Designing a minibinder against aspartate 1-decarboxylase

The surface of bacterial aspartate 1-decarboxylase covered by this binder is made of β-strands and their neighbouring loops, with a mixture of hydrophobic side chains, charged groups and exposed backbone. An 81-residue minibinder lays two helices across it. All structures and binding effects described here come from computation, not from measurement.

Target sequence: MLHQMMKAKLHRATISAADLNYEGSLTIDTDLLKASGIRPYERIYVYNVNNGERFETYAIEGEAGSGAIQLNGAAARKGMIGDFLIIVTYALCSDDEVDEHRPNVVLLNPDNTIKEIVK

Starting binder sequence: GAEALMKQLKNTYAFTEELKERVENGGKIDLETKVAGLKGVRKRARRKVKRFPENEEMQKVFKELKALLKETIELIKEKLQ

Co-folded model of the target and the binder:
Amino acid sequence: MLHQMMKAKLHRATISAADLNYEGSLTIDTDLLKASGIRPYERIYVYNVNNGERFETYAIEGEAGSGAIQLNGAAARKGMIGDFLIIVTYALCSDDEVDEHRPNVVLLNPDNTIKEIVK
Amino acid sequence: GAEALMKQLKNTYAFTEELKERVENGGKIDLETKVAGLKGVRKRARRKVKRFPENEEMQKVFKELKALLKETIELIKEKLQ
């Protein structure tokens, strides 16, 4: 049996930019991708803390160390500057994997620097 | 580089203008968390712009963005009172 388990979370990423004229995606600072284990083009589930929007898209790389969190394309209509996002990915874990599975959780400061990595 | 950052600053400015208009018009916005997020946006932008101290156009755009963010934060605080 396969179980869909939370793999990674970026907690309270602050929307800093939007680009309506780009392909639908979420630009994420490469350092944040590496810290969380989220890969470029991976499907991400996004929850906007401020307005309650829930949507899915894919991650693309932003400049490392920049703190970039940018809504692109249609996703730009899902939030406003200064909104906090919860960004989550999931993995399929077998019966043999589920009890030892541990998600990668990264807590962010409002400027998108890393506050804490929780394991 | 510098050109990508300039585009981001101008996009952030336009996006902040939209927010300010919604706040002025009494739009439905969760104001409790907005101030912290906007201060984060300002801090991030300042950190990035410091990498290009001699780029006069970028410094002007950042100054305008900073002023707009300050006005927006103050407006939000007034509405919370």

Each candidate makes one or more substitutions in the reference, which is the best binder so far and initially the starting design.

What does Lys34→Leu do? On the binder's second helix, Lys34 forms a salt bridge with target Asp83, hydrogen-bonds to the backbone of target Ile81 and rests against target Gly82.

Prediction: Affinity decreases, and the candidate has no reliable modelled position on the target. A leucine side chain can make neither polar interaction, which probably accounts for the loss.

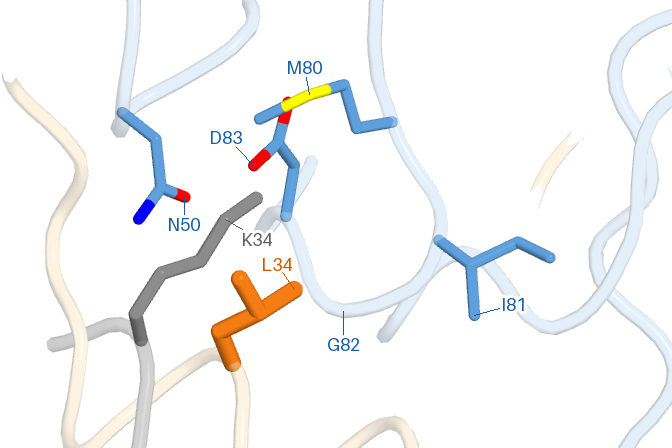
Lys34→Leu is shown with the old side chain in gray, the new one in orange and target residues, including Ile81, Gly82 and Asp83, in blue. Throughout, dashed lines are the polar contacts of just the one model drawn; the text goes by what most predictions agree on, which may be fewer bonds.

How does Leu19→Glu fare? Leu19, on the binder's first helix, lies against target Met80 and Ile81.

Prediction: Computed affinity decreases, and the binding arrangement becomes uncertain. A likely reason is the cost of pressing a charged carboxylate against two hydrophobic side chains.

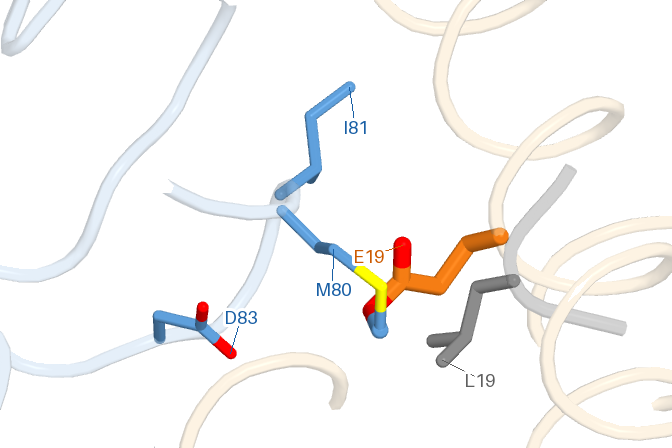
Leu19→Glu appears beside target Met80, Ile81 and Asp83.

What follows from Asn11→Glu + Arg51→Glu? Binder Asn11, on the first helix, hydrogen-bonds to the backbone of target Ala18. Binder Arg51, on the second, forms a salt bridge with target Glu63.

Prediction: Expected affinity is about the same, so the reference stays. The new glutamates sit near like charges, target Asp19 and Glu63 respectively, and binder Arg47 loses its hydrogen bond to the backbone of target Asp111. These contacts look unfavorable and do not explain the tolerance.

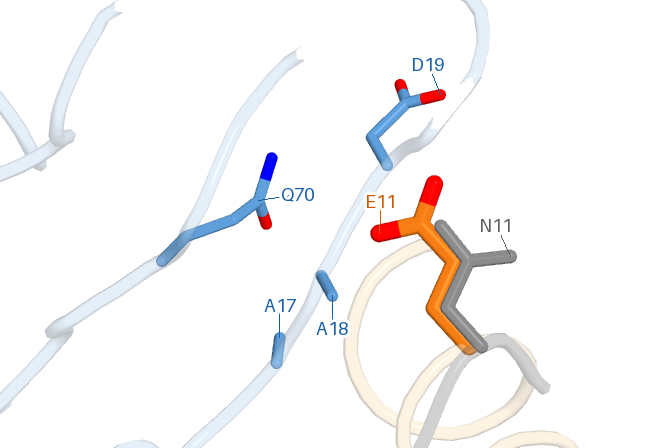
Asn11→Glu is drawn with target Ala18, Asp19 and Gln70.

What is the effect of Asn11→Val + Gly37→Gln? Binder Asn11 bonds to the backbone of target Ala18, while binder Gly37, on the second helix, just grazes target Thr14, Gly82, Phe84 and Pro110.

Prediction: The pair decreases modelled affinity and yields no dependable complex. Glutamine may crowd a space that suits glycine, although the two substitutions are not separated here.

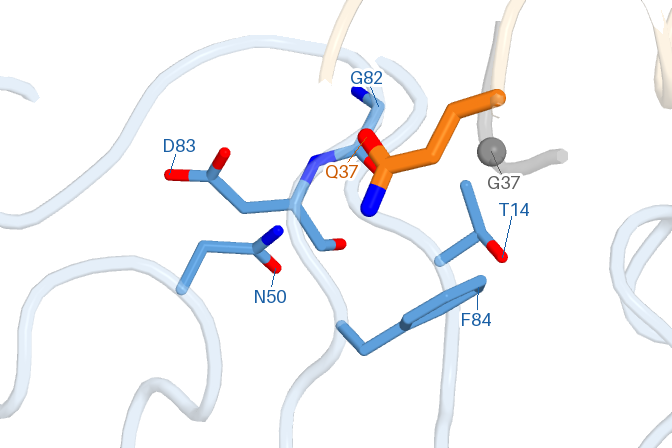
Gly37→Gln is shown among target Thr14, Gly82 and Phe84.

Does Thr16→Ile make a difference? Thr16, on the binder's first helix, makes only marginal contact with target Ile81.

Prediction: Affinity decreases, with the binder's modelled placement left in doubt. The added bulk or the lost hydroxyl could be responsible, but the contacts do not settle it.

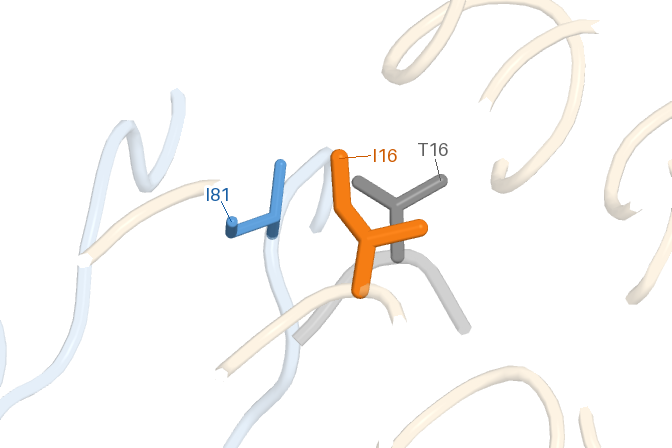
Thr16→Ile appears next to target Ile81.

What happens with Arg47→Met? From the binder's second helix, Arg47 engages target Asp111 through a salt bridge and a hydrogen bond to its backbone.

Prediction: Computed affinity holds roughly steady, and the reference keeps Arg47. Methionine only brushes target Asp111. Binder Arg44 rearranges, trading its packing on target Ser16 and its bond to target Gly67 for a salt bridge with target Asp29 and bonds to the backbone of target Gly65 and Asp111. This may offset the loss.

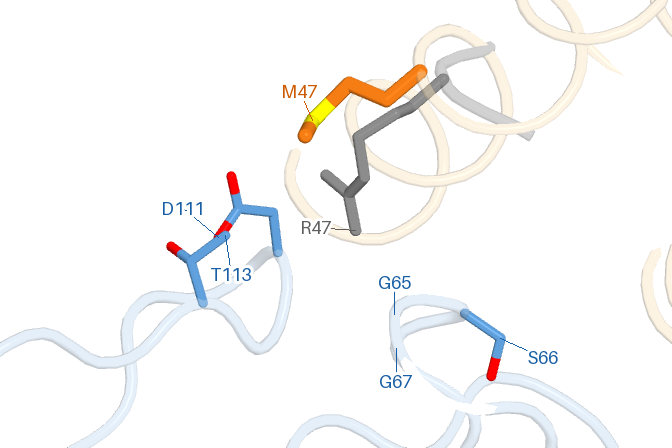
Arg47→Met is drawn with target Gly65, Gly67 and Asp111.

How does Arg44→Met compare? Arg44, on the binder's second helix, lies against target Ser16, Gly67, Ala68 and Asp111, and hydrogen-bonds to the backbone of target Ser66 and Gly67.

Prediction: Modelled affinity increases, and this candidate becomes the reference. Met44 fits against target Thr14, Ser16, Gly67, Asp111 and Asn112. Binder Leu5 now meets target Glu63 and binder Arg47 bonds to the backbone of target Gly65, while binder Thr33 loses its packing against target Phe84. A flexible, neutral side chain may fill this site without the cost of stripping water from a charge.

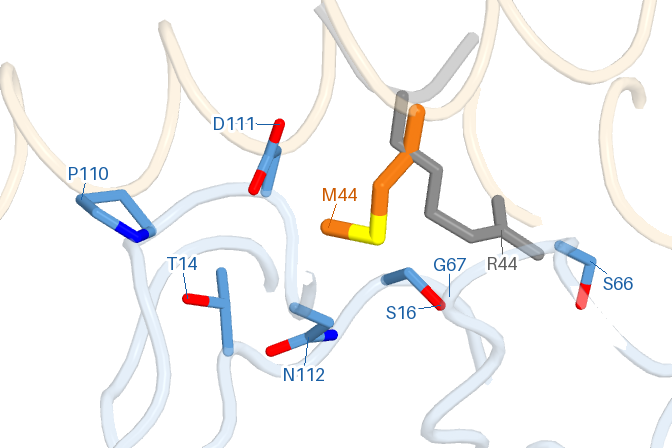
Arg44→Met is shown among target Thr14, Ser16, Gly67, Asp111 and Asn112.

What does Gly40→Tyr bring? Gly40, on the binder's second helix, lightly touches target Pro110 and Asp111.

Prediction: Expected affinity decreases sharply, and no trustworthy binding arrangement emerges. The helix probably passes too close to this target loop to admit an aromatic ring.

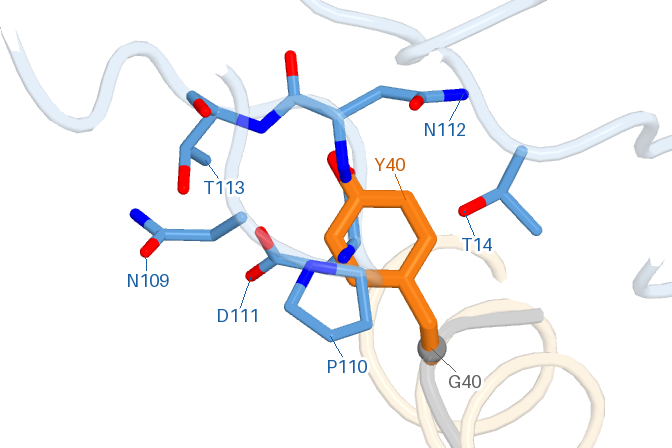
Gly40→Tyr is overlaid on the reference pose beside target Thr14, Pro110 and Asp111.

What about Gly40→Ser + Met44→Arg? Binder Gly40 skims target Pro110 and Asp111, and binder Met44 contacts target Thr14, Ser16, Gly67, Asp111 and Asn112.

Prediction: There is a large decrease in computed affinity, and the binder cannot be placed with confidence. Restoring arginine undoes an earlier gain. The size of the drop suggests that even serine may be too large at position 40, though it is not tested alone.

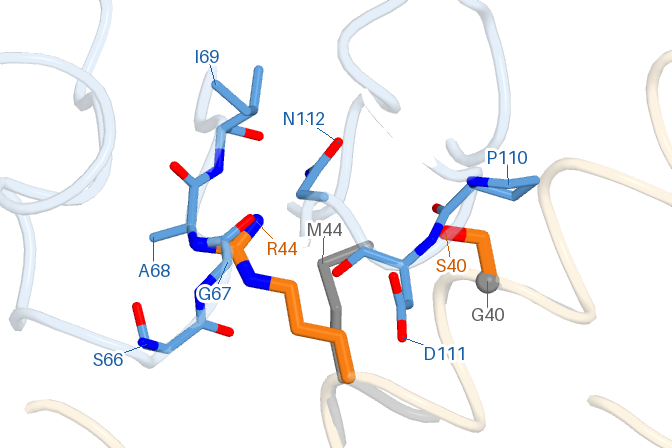
Gly40→Ser + Met44→Arg is laid onto the reference pose near target Ser66, Gly67, Pro110 and Asp111.

Does Lys43→Arg alter the result? In the reference, Lys43 on the second helix leans against target Asp111.

Prediction: Affinity is essentially unchanged in the model, and Lys43 stays. Arginine keeps the contact and adds a salt bridge with target Asp111. Competition from water may leave that ion pair with little net value.

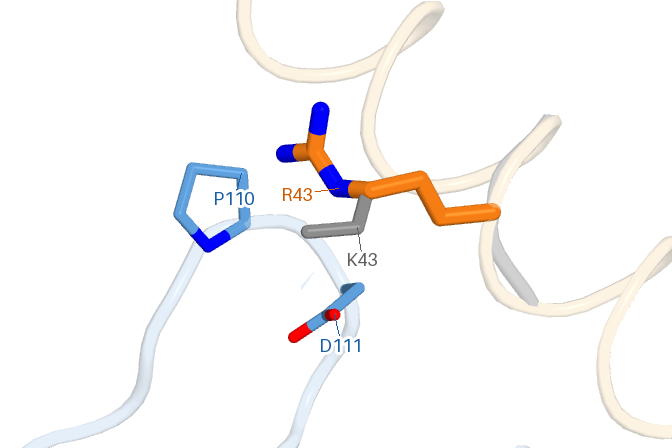
Lys43→Arg appears with target Pro110 and Asp111.

How does the binder respond to Gly37→Glu? Its Gly37 is in faint contact with target Thr14, Gly82, Phe84 and Pro110.

Prediction: Modelled affinity decreases greatly, leaving no convincing pose. Both candidates with a longer side chain here lose ground, which points to a lack of room. Negative charge near target Asp83 may add to the penalty.

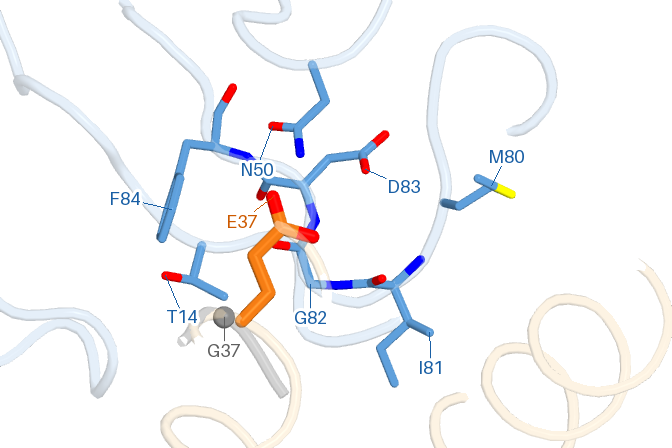
Gly37→Glu is superimposed on the reference pose among target Thr14, Gly82, Asp83 and Phe84.

What comes of Lys48→Ile? Lys48, on the binder's second helix, rests on target Ser66.

Prediction: Expected affinity increases, and Ile48 is carried forward. Isoleucine itself scarcely reaches target Ser66. Binder Leu5 now touches that serine, and binder Gln8 bonds to its backbone and meets target Ala68. Some contacts disappear, including the salt bridge from binder Arg51 to target Glu63. The gain may reflect a shift in how the helices sit, since the local contact does not explain it.

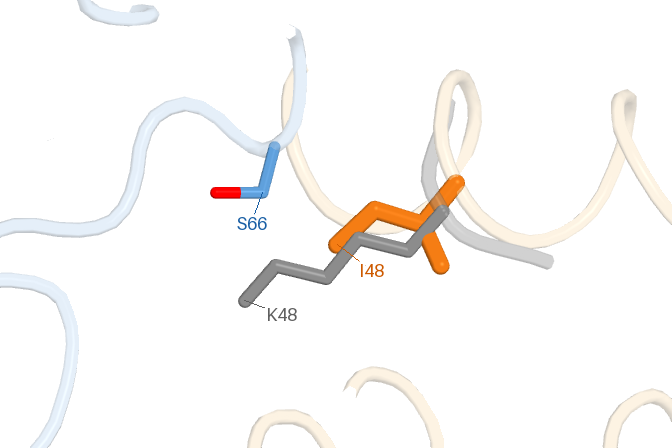
Lys48→Ile is drawn beside target Ser66.

Where does Asn11→Trp + Phe15→Trp lead? Binder Asn11 now hydrogen-bonds to target Gln70. Phe15, a turn along the same helix, covers target Ile15, Ala17, Ala18, Leu71, Met80 and Ile81.

Prediction: Computed affinity decreases. Binder Trp11 lies against target Asp19 and Gln70. Binder Trp15 keeps target Ala18, Met80 and Ile81, but exchanges the other contacts for target Ala76 and Gly79. The larger rings may fit less well, though neither can be blamed individually.

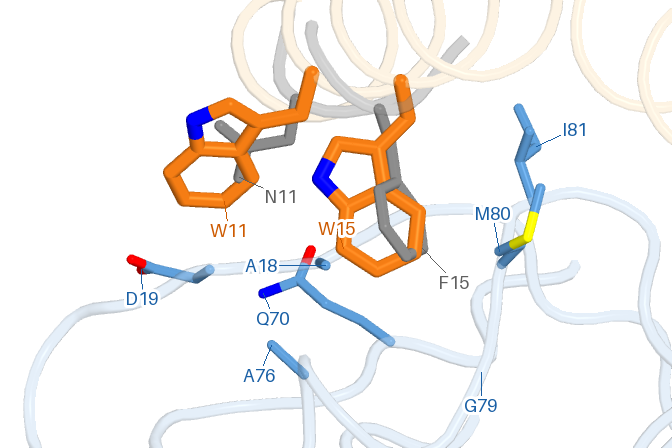
Asn11→Trp + Phe15→Trp is shown with target Ala18, Asp19, Gln70, Met80 and Ile81.

What is the result of Ala36→Glu? Ala36, on the binder's second helix, is just within reach of target Phe84 and Pro110.

Prediction: The substitution increases modelled affinity and joins the reference. Glu36 forms a salt bridge with target Arg12 and lies along target Phe84 and Pro110. Its length probably lets it combine carbon-chain packing with a complementary charge.

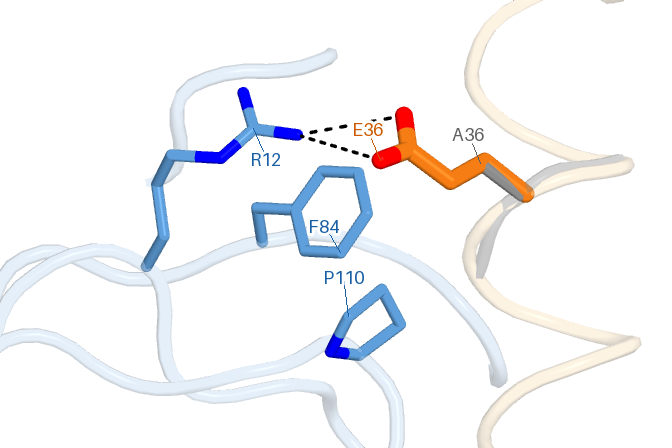
Ala36→Glu appears with target Arg12, Phe84 and Pro110.

How does Phe15→Ile + Arg47→Lys perform? Binder Phe15 contacts target Ile15, Ala17, Ala18, Met80 and Ile81, while binder Arg47 holds both the side chain and the backbone of target Asp111.

Prediction: Expected affinity decreases. The new isoleucine reaches only target Ala17, Ala18 and Ile81, and lysine keeps the salt bridge without the backbone bond. That lost bond could matter, as could isoleucine's branching close to the backbone, which is less comfortable in a helix.

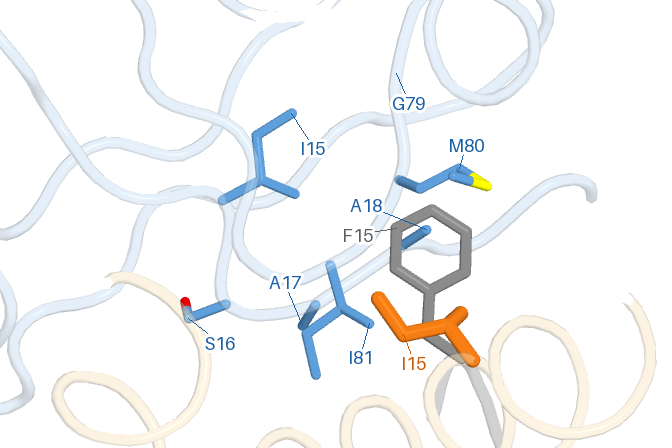
Binder Phe15→Ile is drawn among target Ile15, Ala17, Ala18, Met80 and Ile81.

And Phe15→Leu alone? Binder Phe15 starts against the same patch of target Ile15, Ala17, Ala18, Met80 and Ile81.

Prediction: Computed affinity stays about level, and the reference stands. Leucine touches target Ala17, Ala18 and Ile81, as isoleucine does, so the aromatic ring appears dispensable. Binder Asn11 moves from target Gln70 to target Ala17 and Ala18, and binder Thr12 gains contact with target Ile81, perhaps compensating.

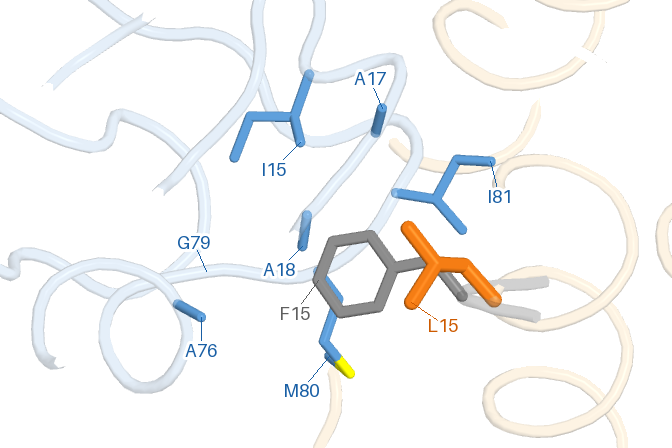
Phe15→Leu is shown beside target Ala17, Ala18, Met80 and Ile81.

What does Gln8→Leu + Asp30→Gly change? Gln8, on the binder's first helix, bonds to the backbone of target Ser66 and touches target Ala68. Asp30, in the loop between the two binder helices, grazes target Asn50.

Prediction: Modelled affinity increases, and both substitutions enter the reference. Leu8 keeps the contact with target Ala68, while Gly30 has no consistent partner. Binder Glu18, Val41 and Ile48 gain packing against target Met80, Ser16 and Ser66 respectively, and binder Leu5 leaves target Ser66. Hydrophobic contact or a more flexible loop may help the helices settle, but the effects cannot be separated.

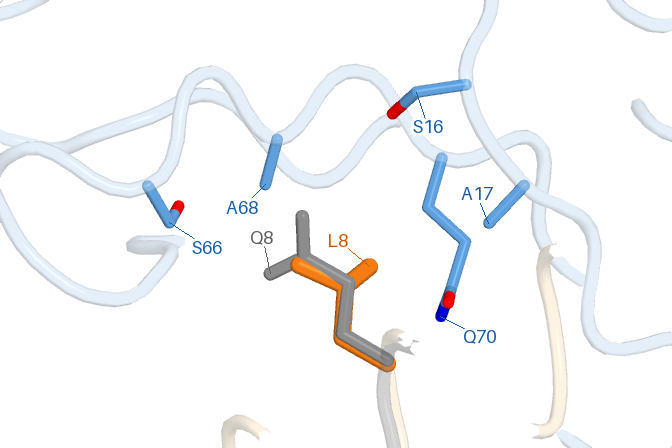
Gln8→Leu appears with target Ser16, Ser66, Ala68 and Gln70.

What happens with Phe15→Ser + Gly27→Phe? Binder Phe15 covers the hydrophobic patch around target Met80 and Ile81, whereas Gly27, in the binder's loop, has no lasting contact with the target.

Prediction: Expected affinity increases, and both substitutions are kept. Ser15 hydrogen-bonds to the backbone of target Ala18 and still touches target Ile81, while Phe27 settles on target Met80. Binder Ile29 meets target Asn51, and the backbone of binder Gly30 bonds to target Asn50, although the recent packing gains of binder Glu18 and Val41 are lost. The loop may take over some hydrophobic coverage from the helix, but neither substitution can be credited alone.

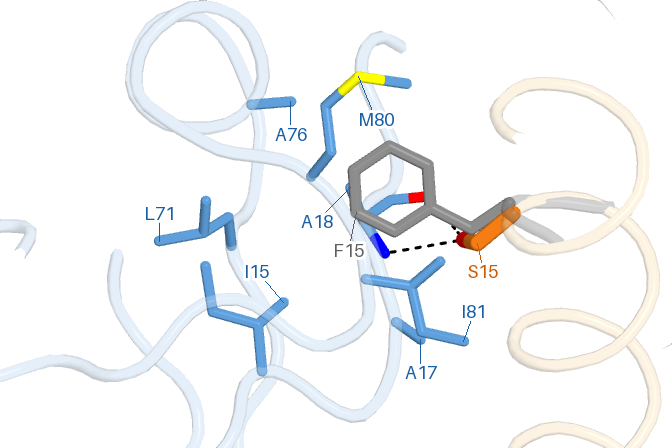
Phe15→Ser is drawn among target Ala17, Ala18, Met80 and Ile81.

This candidate is the best overall, with a confidently modelled interface and predicted affinity far above that of the start. It carries Gln8→Leu + Phe15→Ser + Gly27→Phe + Asp30→Gly + Ala36→Glu + Arg44→Met + Lys48→Ile.

Final binder sequence: GAEALMKLLKNTYASTEELKERVENGFKIGLETKVEGLKGVRKMARRIVKRFPENEEMQKVFKELKALLKETIELIKEKLQ

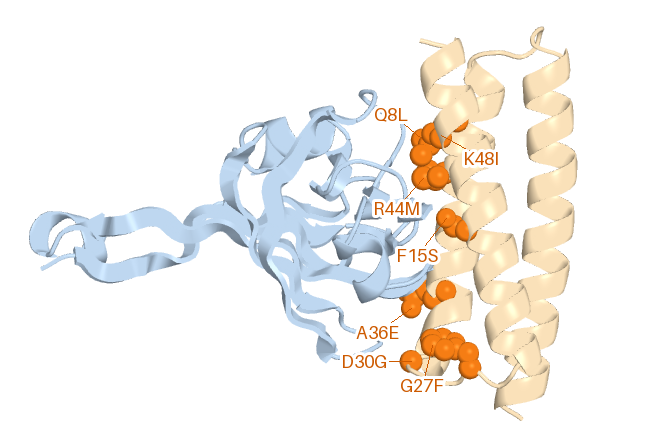
The final complex shows the target in pale blue and the binder in pale orange, with side chains that differ from the start as orange spheres.

The predictions favor a binder that covers target Met80 and Ile81 with hydrophobic side chains, here binder Leu19, Phe27, Leu38 and Val41. Binder position 15 accepts phenylalanine or leucine, and serine does well when paired with Phe27. Around this patch, the favored charges are binder Lys34 facing target Asp83 and binder Glu36 facing target Arg12. Near the target's Ser66 loop, methionine at binder position 44 and isoleucine at 48 are preferred to the original basic residues, and binder Leu8 is favored together with Gly30. Salt bridges from binder positions 43, 47 and 51 appear less important.

The predictions also favor keeping glycine at binder positions 37 and 40, where the second helix seems to leave little room. The substitutions to avoid are bulky side chains at those glycines, a negative charge at binder position 19, isoleucine at 16, leucine at 34 and paired tryptophans at 11 and 15.